The binder covered a mostly helical patch on a DUF1826 domain-containing protein from Alphaproteobacteria. Nonpolar side chains made up much of this surface, with acidic residues among them and a histidine-bearing loop alongside. All structures and binding outcomes described here were computed, not measured.

Target sequence: MSQLLSGHNHGHTISNRPVARQQTAQDVVIGRQAEILADITAPGVGAAIWQRNPHTSFQTWIDALAVEQLPNLRVTVPVELAEEAVRTACKIAKTPPGPEQKMLAGDVGALALIYGDVMKTDYVQIRLDVSDGAMCPKFHLDNVPARLLCTYRGPGTEYVPEIHRQEPERIRTMNTGSVGLFRGATWASGERSSLLHRSPGAQAASGPRLLLVIDAAA

Starting minibinder, 63 residues long: IAEMLSPELRRRAYLIAKRILEKRVGQSFTEEEFEEFLRKNPKKNPIFQALLWLVMFQMFRDL

This is the structural model for those sequences.
Amino acid sequence: MSQLLSGHNHGHTISNRPVARQQTAQDVVIGRQAEILADITAPGVGAAIWQRNPHTSFQTWIDALAVEQLPNLRVTVPVELAEEAVRTACKIAKTPPGPEQKMLAGDVGALALIYGDVMKTDYVQIRLDVSDGAMCPKFHLDNVPARLLCTYRGPGTEYVPEIHRQEPERIRTMNTGSVGLFRGATWASGERSSLLHRSPGAQAASGPRLLLVIDAAA
Amino acid sequence: IAEMLSPELRRRAYLIAKRILEKRVGQSFTEEEFEEFLRKNPKKNPIFQALLWLVMFQMFRDL
Repeated sequence: MSQLLSGHNHGHTISNRPVARQQTAQDVVIGRQAEILADITAPGVGAAIWQRNPHTSFQTWIDALAVEQLPNLRVTVPVELAEEAVRTACKIAKTPPGPEQKMLAGDVGALALIYGDVMKTDYVQIRLDVSDGAMCPKFHLDNVPARLLCTYRGPGTEYVPEIHRQEPERIRTMNTGSVGLFRGATWASGERSSLLHRSPGAQAASGPRLLLVIDAAA
Repeated sequence: IAEMLSPELRRRAYLIAKRILEKRVGQSFTEEEFEEFLRKNPKKNPIFQALLWLVMFQMFRDL
């Protein structure tokens, strides 16, 4: 045993026998450069967060767009085509052209390339989700190996270790514009992913929200 | 975005992105060796360019 047993099925209990030595991945590592994202592979790490402050002109621009001008997108593409996919979504939504639109597409494109390198995948599903605060924000793990999240408009993703999910003071929030890479339920290791996240609730969000999601395409 | 940065800042961004990629591949390079590494490993060049872009965008924010 591996085979130990008995748990007693009641779970935590504790069989005296074999101790399952499954470690959990609940640590959050935070850095100021993109390189921190590769630390998602380090033992015990449930999330890697690259702290970024919003660029003032970009943030002013995206905050001023009408909700129907925000690009939305859900496609599976090779990592090198993510930027163009965003440019196409912007054309469809009639997002105003200009340097800020190029910054959005360029940022998503660069993040997709970094994600593909870290996760060793050539294909990603890219989502740009436009929402208006309606979602039910339960803490969860995604059913993927790892998920990249960046909120370009509105409040950022909230996260908490599973063991502290009932402790509101332990909930942390990513800044708008920061990038988080979160281990999901299918992360391939002997560690159980245990760092949960959620979108902020309606009281935290007072207007349109724009969320980037990048997943490996299986 | 590079057009929005001074030559000094673009140089600094290059060196930062180079260091990040060096850590990822586990090897330090002189600049000459680094340029040769990118030529011999064409799948690494897009990764370097993405890092460079992200560093430059971060620097542009700080102007």

The binder's third helix lay along the target from Met103 to Asp117 and also reached Trp50 and His55. Its first helix faced the target's Glu35 and Asp117. Each round applied substitutions to the best design so far and was compared with it.

## Round 1

Asparagine in place of Gln58 and leucine in place of Phe60 were predicted to strengthen binding. Both sat in the binder's third helix. Gln58 had grazed the target's Trp50 and Arg52, and the shorter asparagine grazed Arg32, Gln33 and Trp50. Phe60 had rested against the target's His55 and Met103, whereas leucine only brushed His55. These light contacts did not explain the gain. Both substitutions were carried forward.

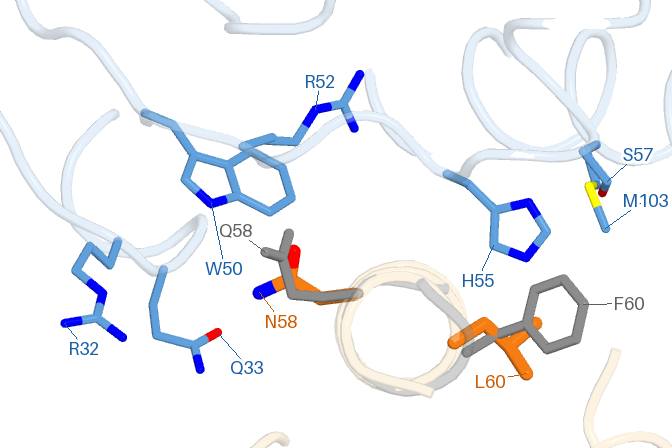
Asparagine in place of Gln58 and leucine in place of Phe60, with old side chains gray, new ones orange and target residues, including Trp50, His55 and Met103, blue. In every panel, a dashed line is a polar contact in that particular model; the text counts only contacts that most of the models share.

## Round 2

With glycine in place of Phe57 and alanine in place of Arg61, binding was predicted to weaken greatly. In the third helix, Phe57 had lain against the target's His55, Met103 and Asp107, while Arg61 had followed the target loop from Arg52 to His55, hydrogen bonding to the Asn53 backbone. The variant could not be placed reliably. Losing both large side chains probably removed much of that packing, and glycine may also have loosened the helix.

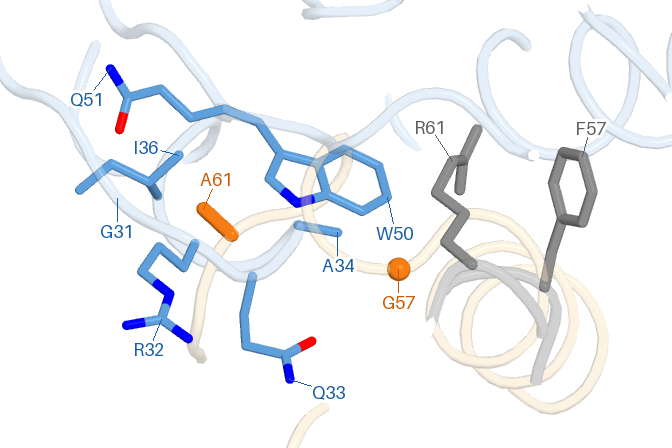
Glycine in place of Phe57 and alanine in place of Arg61, overlaid on the earlier pose, with target residues Arg32, Gln33 and Trp50.

## Round 3

Proline in place of Ile20, together with threonine in place of Asp62, was predicted to weaken binding sharply. Ile20, in the first helix, had leaned on the target's Glu35, and Asp62, near the binder's end, had just reached the target's Asn53. No dependable complex emerged. Proline lacks the backbone amide hydrogen that a helix relies on, so distortion was plausible, although its effect could not be separated from threonine's.

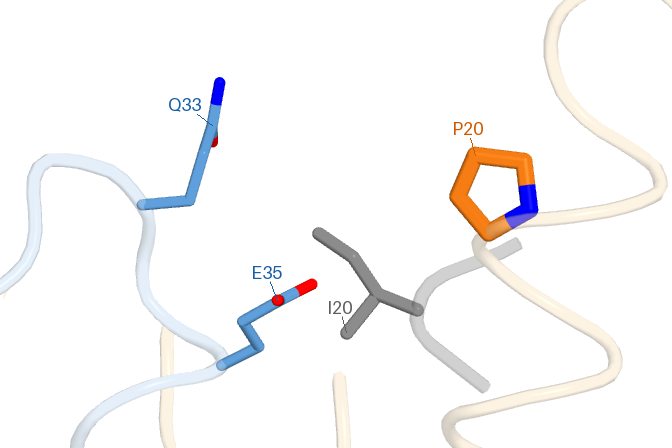
Proline in place of Ile20, overlaid on the earlier pose, with target residues Gln33 and Glu35.

## Round 4

This round put arginine in place of Trp53 and tyrosine in place of Arg61, and binding was predicted to weaken severely. The binder's Trp53 had spread its ring over the target's Met103, Gly106 and Asp107. The variant's position was uncertain. Glycine leaves room on a helix surface for a flat ring, which flexible, charged arginine would probably replace poorly, and tyrosine may not have reproduced Arg61's hydrogen bond to the target loop.

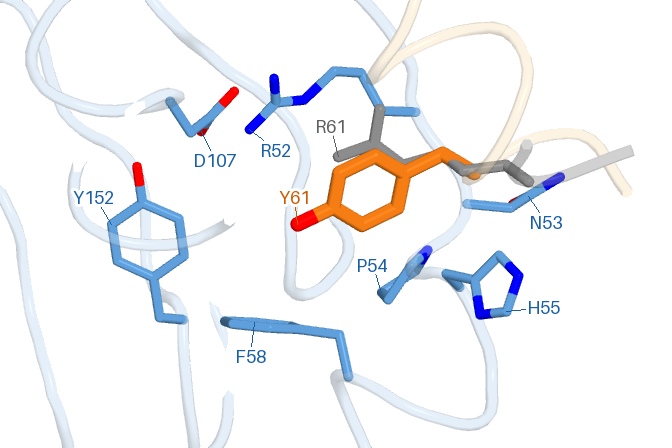
Tyrosine in place of Arg61, with target residues Arg52 to His55.

## Round 5

Arginine in place of Lys23 and aspartate in place of Leu60 were predicted to weaken binding by a wide margin. In the first helix, arginine kept lysine's salt bridge to the target's Glu35. Aspartate brushed the target's His55, as leucine had, and also Met103. Elsewhere, binder Leu54 gained contact with target Ile114, but binder Phe57 and Arg61 lost their packing against target His55 and Arg52, respectively. A charge beside the nonpolar methionine may have unsettled this region, though neither substitution was tested alone.

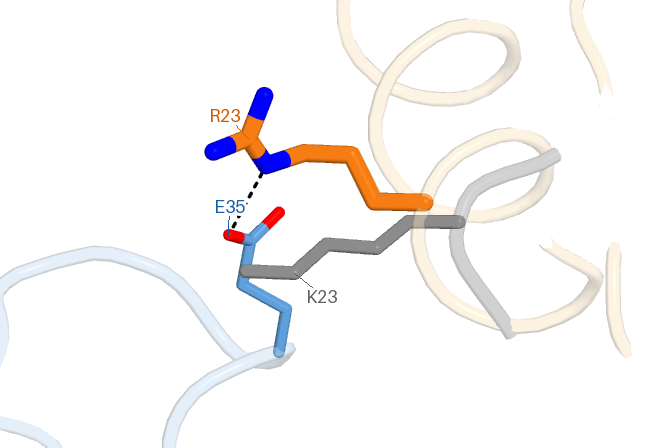
Arginine in place of Lys23, with the target's Glu35.

## Round 6

Binding was predicted to weaken greatly with methionine in place of both Ala50 and Phe57. The binder's small Ala50, in the third helix, had fitted against the target's Ala110, Leu113 and Ile114. The new contacts could not be read with confidence. A longer side chain there could have held the helices apart, while methionine at binder position 57 lacked the ring that had met the target's His55.

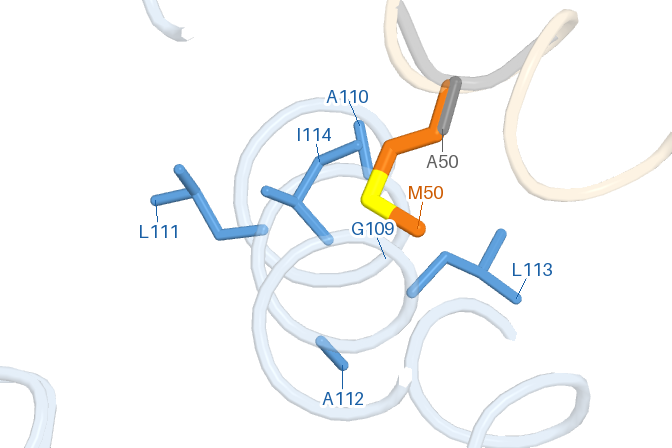
Methionine in place of Ala50, overlaid on the earlier pose, with target residues Ala110, Leu113 and Ile114.

## Round 7

Glutamine in place of Ile16 came with isoleucine in place of Asn58, a pairing predicted to weaken binding sharply. Ile16, in the first helix, had only skimmed the target's Gln33, and Asn58 had made glancing contact with the target's Arg32, Gln33 and Trp50. The variant had no trustworthy placement, and such slight earlier contacts did not account for so large a loss.

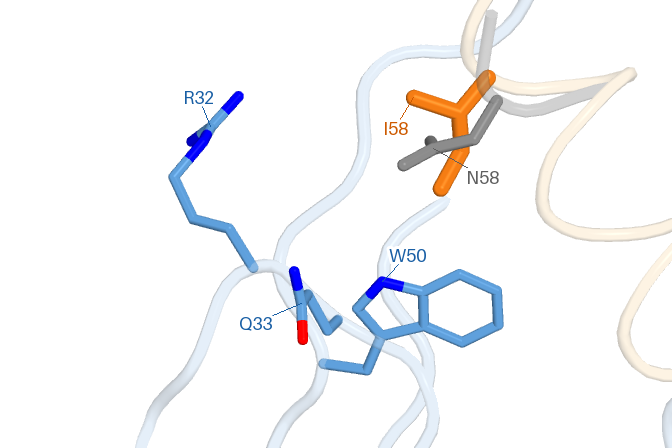
Isoleucine in place of Asn58, with target residues Arg32, Gln33 and Trp50.

## Round 8

Methionine in place of Ile47 and lysine in place of Arg61 were predicted to weaken binding severely. Ile47, in the third helix, had pressed against the target's Leu113 and Asp117. Although each substitution kept its chemical class, the bound arrangement became uncertain. Shape may therefore have mattered: methionine lacks isoleucine's branch, and lysine lacks the flat guanidinium group with which arginine can both stack and donate hydrogen bonds.

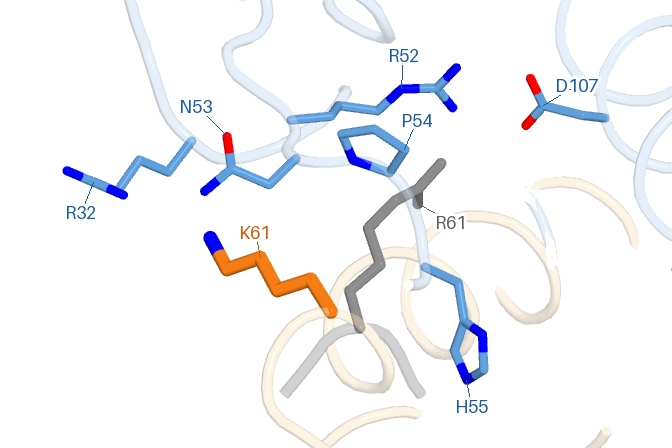
Lysine in place of Arg61, with target residues Arg52 to His55 and Asp107.

## Round 9

With lysine in place of both Arg24 and Trp53, binding was predicted to weaken greatly. From the first helix, Arg24 had rested on the target's Ala38 and formed a salt bridge with its Asp117. No reliable structure showed whether lysine kept that bridge. At binder position 53, a narrow, charged chain probably could not cover the target surface around Gly106 as tryptophan had.

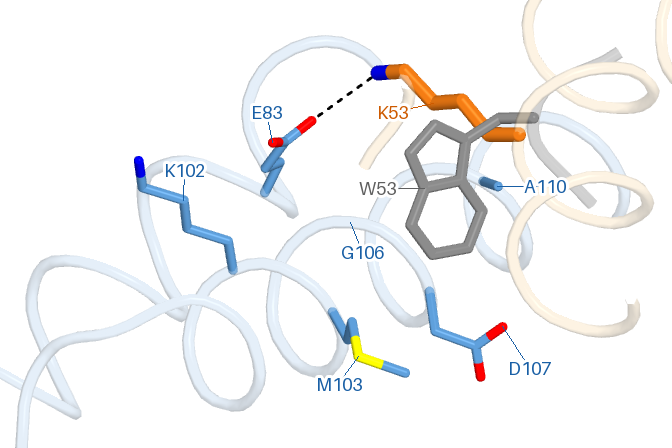
Lysine in place of Trp53, with target residues Met103, Gly106 and Asp107.

## Round 10

Leucine in place of Ala50, paired with histidine in place of Arg61, was predicted to weaken binding drastically. Where this variant would sit remained unclear. Leucine may have crowded the target's Ala110, Leu113 and Ile114, where alanine had needed room for only a methyl group. Histidine, being shorter than arginine, may also have failed to span the target loop.

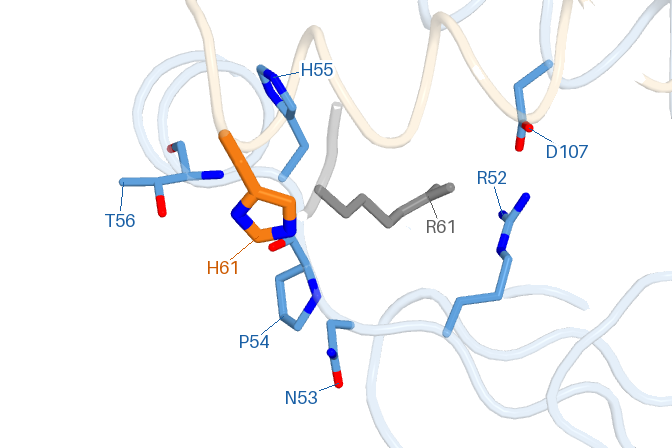
Histidine in place of Arg61, overlaid on the earlier pose, with target residues Arg52 to Thr56.

## Round 11

Binding was predicted to weaken sharply with leucine in place of Arg24 and methionine in place of Phe57. Leucine lay against the target's Glu35, giving up arginine's Ala38 contact and Asp117 salt bridge. Methionine retained packing with the target's Met103 but not His55 or Asp107. Binder Lys23 gained packing with target Glu35, while binder Met4, Ala50 and Leu54 lost theirs with target Met103, Ile114 and Leu111, respectively. This suggested a loosening across the interface.

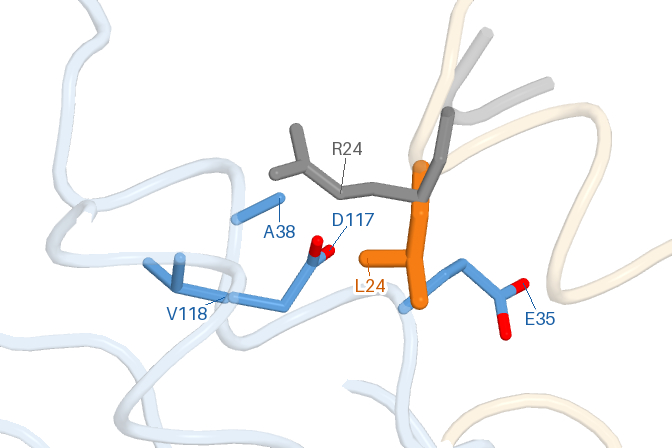
Leucine in place of Arg24, with target residues Glu35, Ala38 and Asp117.

## Round 12

Arginine in place of Pro46 and glutamine in place of Asn58 were predicted to strengthen binding. Pro46, early in the third helix, had grazed the target's Leu113, and arginine lightly touched Glu80 as well. Glutamine, the starting residue at position 58, settled against the target's Trp50, which asparagine had only brushed. Its extra reach may have helped, as may a positive charge near the acidic Glu80, though no salt bridge appeared there. Both substitutions were carried forward, their separate effects unknown.

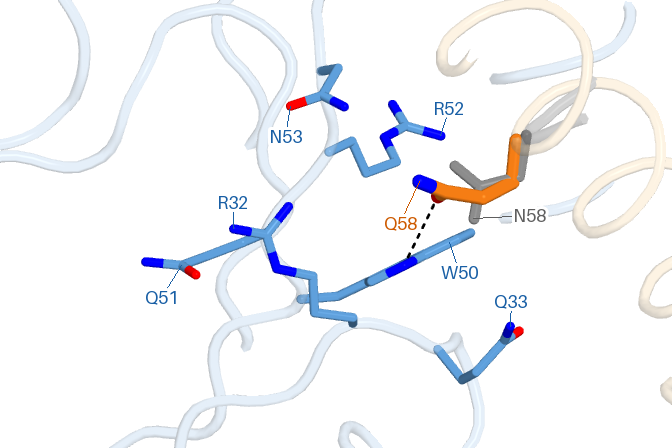
Glutamine in place of Asn58, with target residues Arg32, Gln33 and Trp50 to Asn53.

## Round 13

Valine in place of Arg24 and glutamate in place of Arg61 were predicted to weaken binding greatly. Short, uncharged valine only skimmed the target's Glu35 and Asp117, losing arginine's salt bridge. Glutamate still lay along target Asn53 to His55, but without the Arg52 packing or backbone hydrogen bond, and binder Asp62 lost its own hydrogen bond to Asn53. Binder Lys44 formed a salt bridge with target Asp117 while nearing the target's like-charged Lys120. Neither that bridge nor removing the positive charge beside Arg52 appeared to compensate.

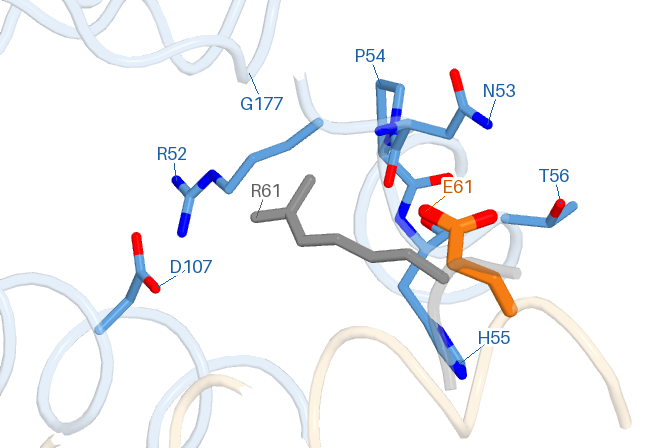
Glutamate in place of Arg61, with target residues Arg52 to Thr56.

## Round 14

With tyrosine in place of Lys23 and histidine in place of Ile47, binding was predicted to weaken severely. The modelled complex was too uncertain to interpret. Neutral tyrosine could not have kept lysine's salt bridge to the target's Glu35, and polar histidine probably suited the target's Leu113 less well than isoleucine had.

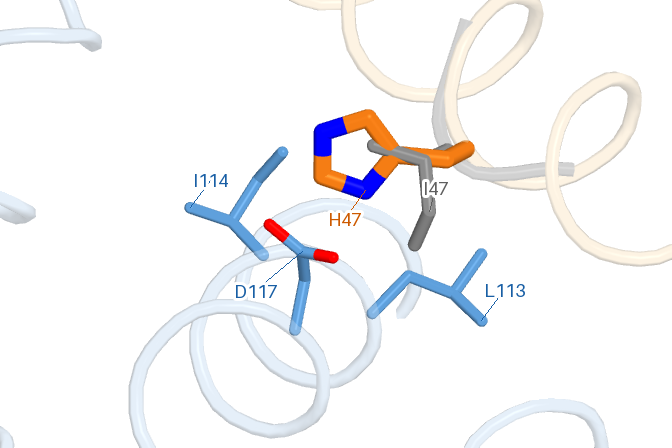
Histidine in place of Ile47, with target residues Leu113, Ile114 and Asp117.

## Round 15

Isoleucine in place of Arg24 and glutamate in place of Ala50 were predicted to weaken binding drastically. No credible placement was found. Isoleucine offered no charge to pair with the target's Asp117, and glutamate would have brought both bulk and charge to the nonpolar spot where alanine had met the target's Ala110 and Leu113. Either might have caused the loss.

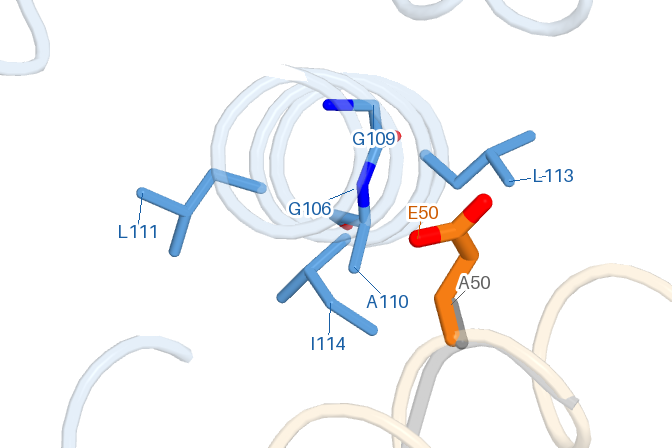
Glutamate in place of Ala50, overlaid on the earlier pose, with target residues Ala110, Leu113 and Ile114.

## Round 16

Arginine in place of Met4, along with leucine in place of Phe57, was predicted to weaken binding sharply. Met4, in a binder loop, had nestled against the target's Met103, which arginine scarcely reached. Leucine held on to Met103 but lost the ring's packing with target His55 and Asp107, and binder Arg61 no longer rested on target Arg52. The target's Asp117 gained a backbone hydrogen bond from binder Arg24 and a salt bridge with binder Lys44, apparently too little to offset the lost packing.

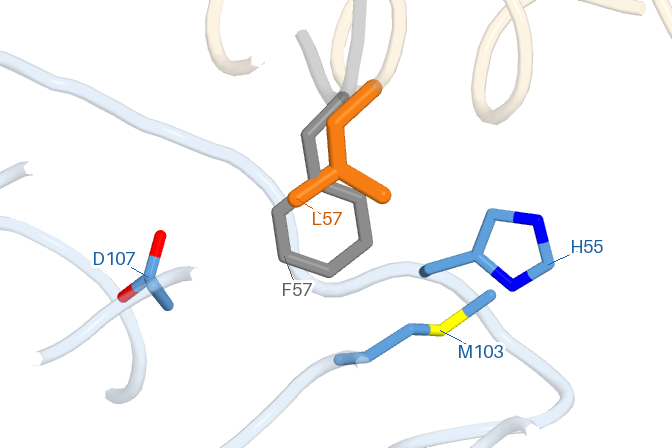
Leucine in place of Phe57, with target residues His55, Met103 and Asp107.

## The best design overall

The design from round 12 ranked highest and was predicted to bind far more strongly than the start. It carried arginine in place of Pro46 and leucine in place of Phe60, with position 58 back at glutamine.

Final sequence: IAEMLSPELRRRAYLIAKRILEKRVGQSFTEEEFEEFLRKNPKKNRIFQALLWLVMFQMLRDL

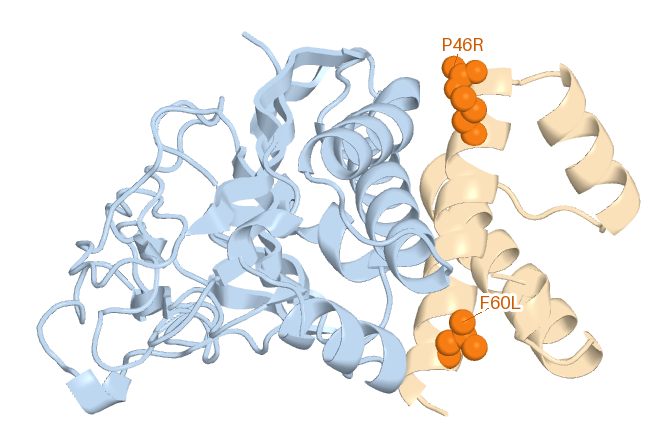
The final complex, with the target pale blue, the binder pale orange and its altered side chains, Arg46 and Leu60, as orange spheres.

## What this target wanted

The predictions favored a largely nonpolar face on the binder's third helix: branched Ile47 against target Leu113, small Ala50 against target Ala110, and aromatic Trp53 and Phe57 over target Gly106 and His55, respectively. Binder Leu51 and Leu54 completed that face but were never varied, and nonpolar Met4 and Ile20 added packing from outside it.

Around this core, they favored positive side chains, Lys23 and Arg24, opposite the target's Glu35 and Asp117. Binder Gln58 reached target Trp50, while binder Arg61 and Asp62 hydrogen bonded to the target loop at Asn53. Arg46 and Leu60 belonged to the favored binder despite making only light contact.

Because substitutions came in pairs, the case against any single one remained an inference. With that limit, the predictions argued against enlarging the binder's Ala50, removing the rings at 53 or 57, replacing Ile47, Arg24 or Arg61 even with similar residues, and introducing proline at 20 or aspartate at 60.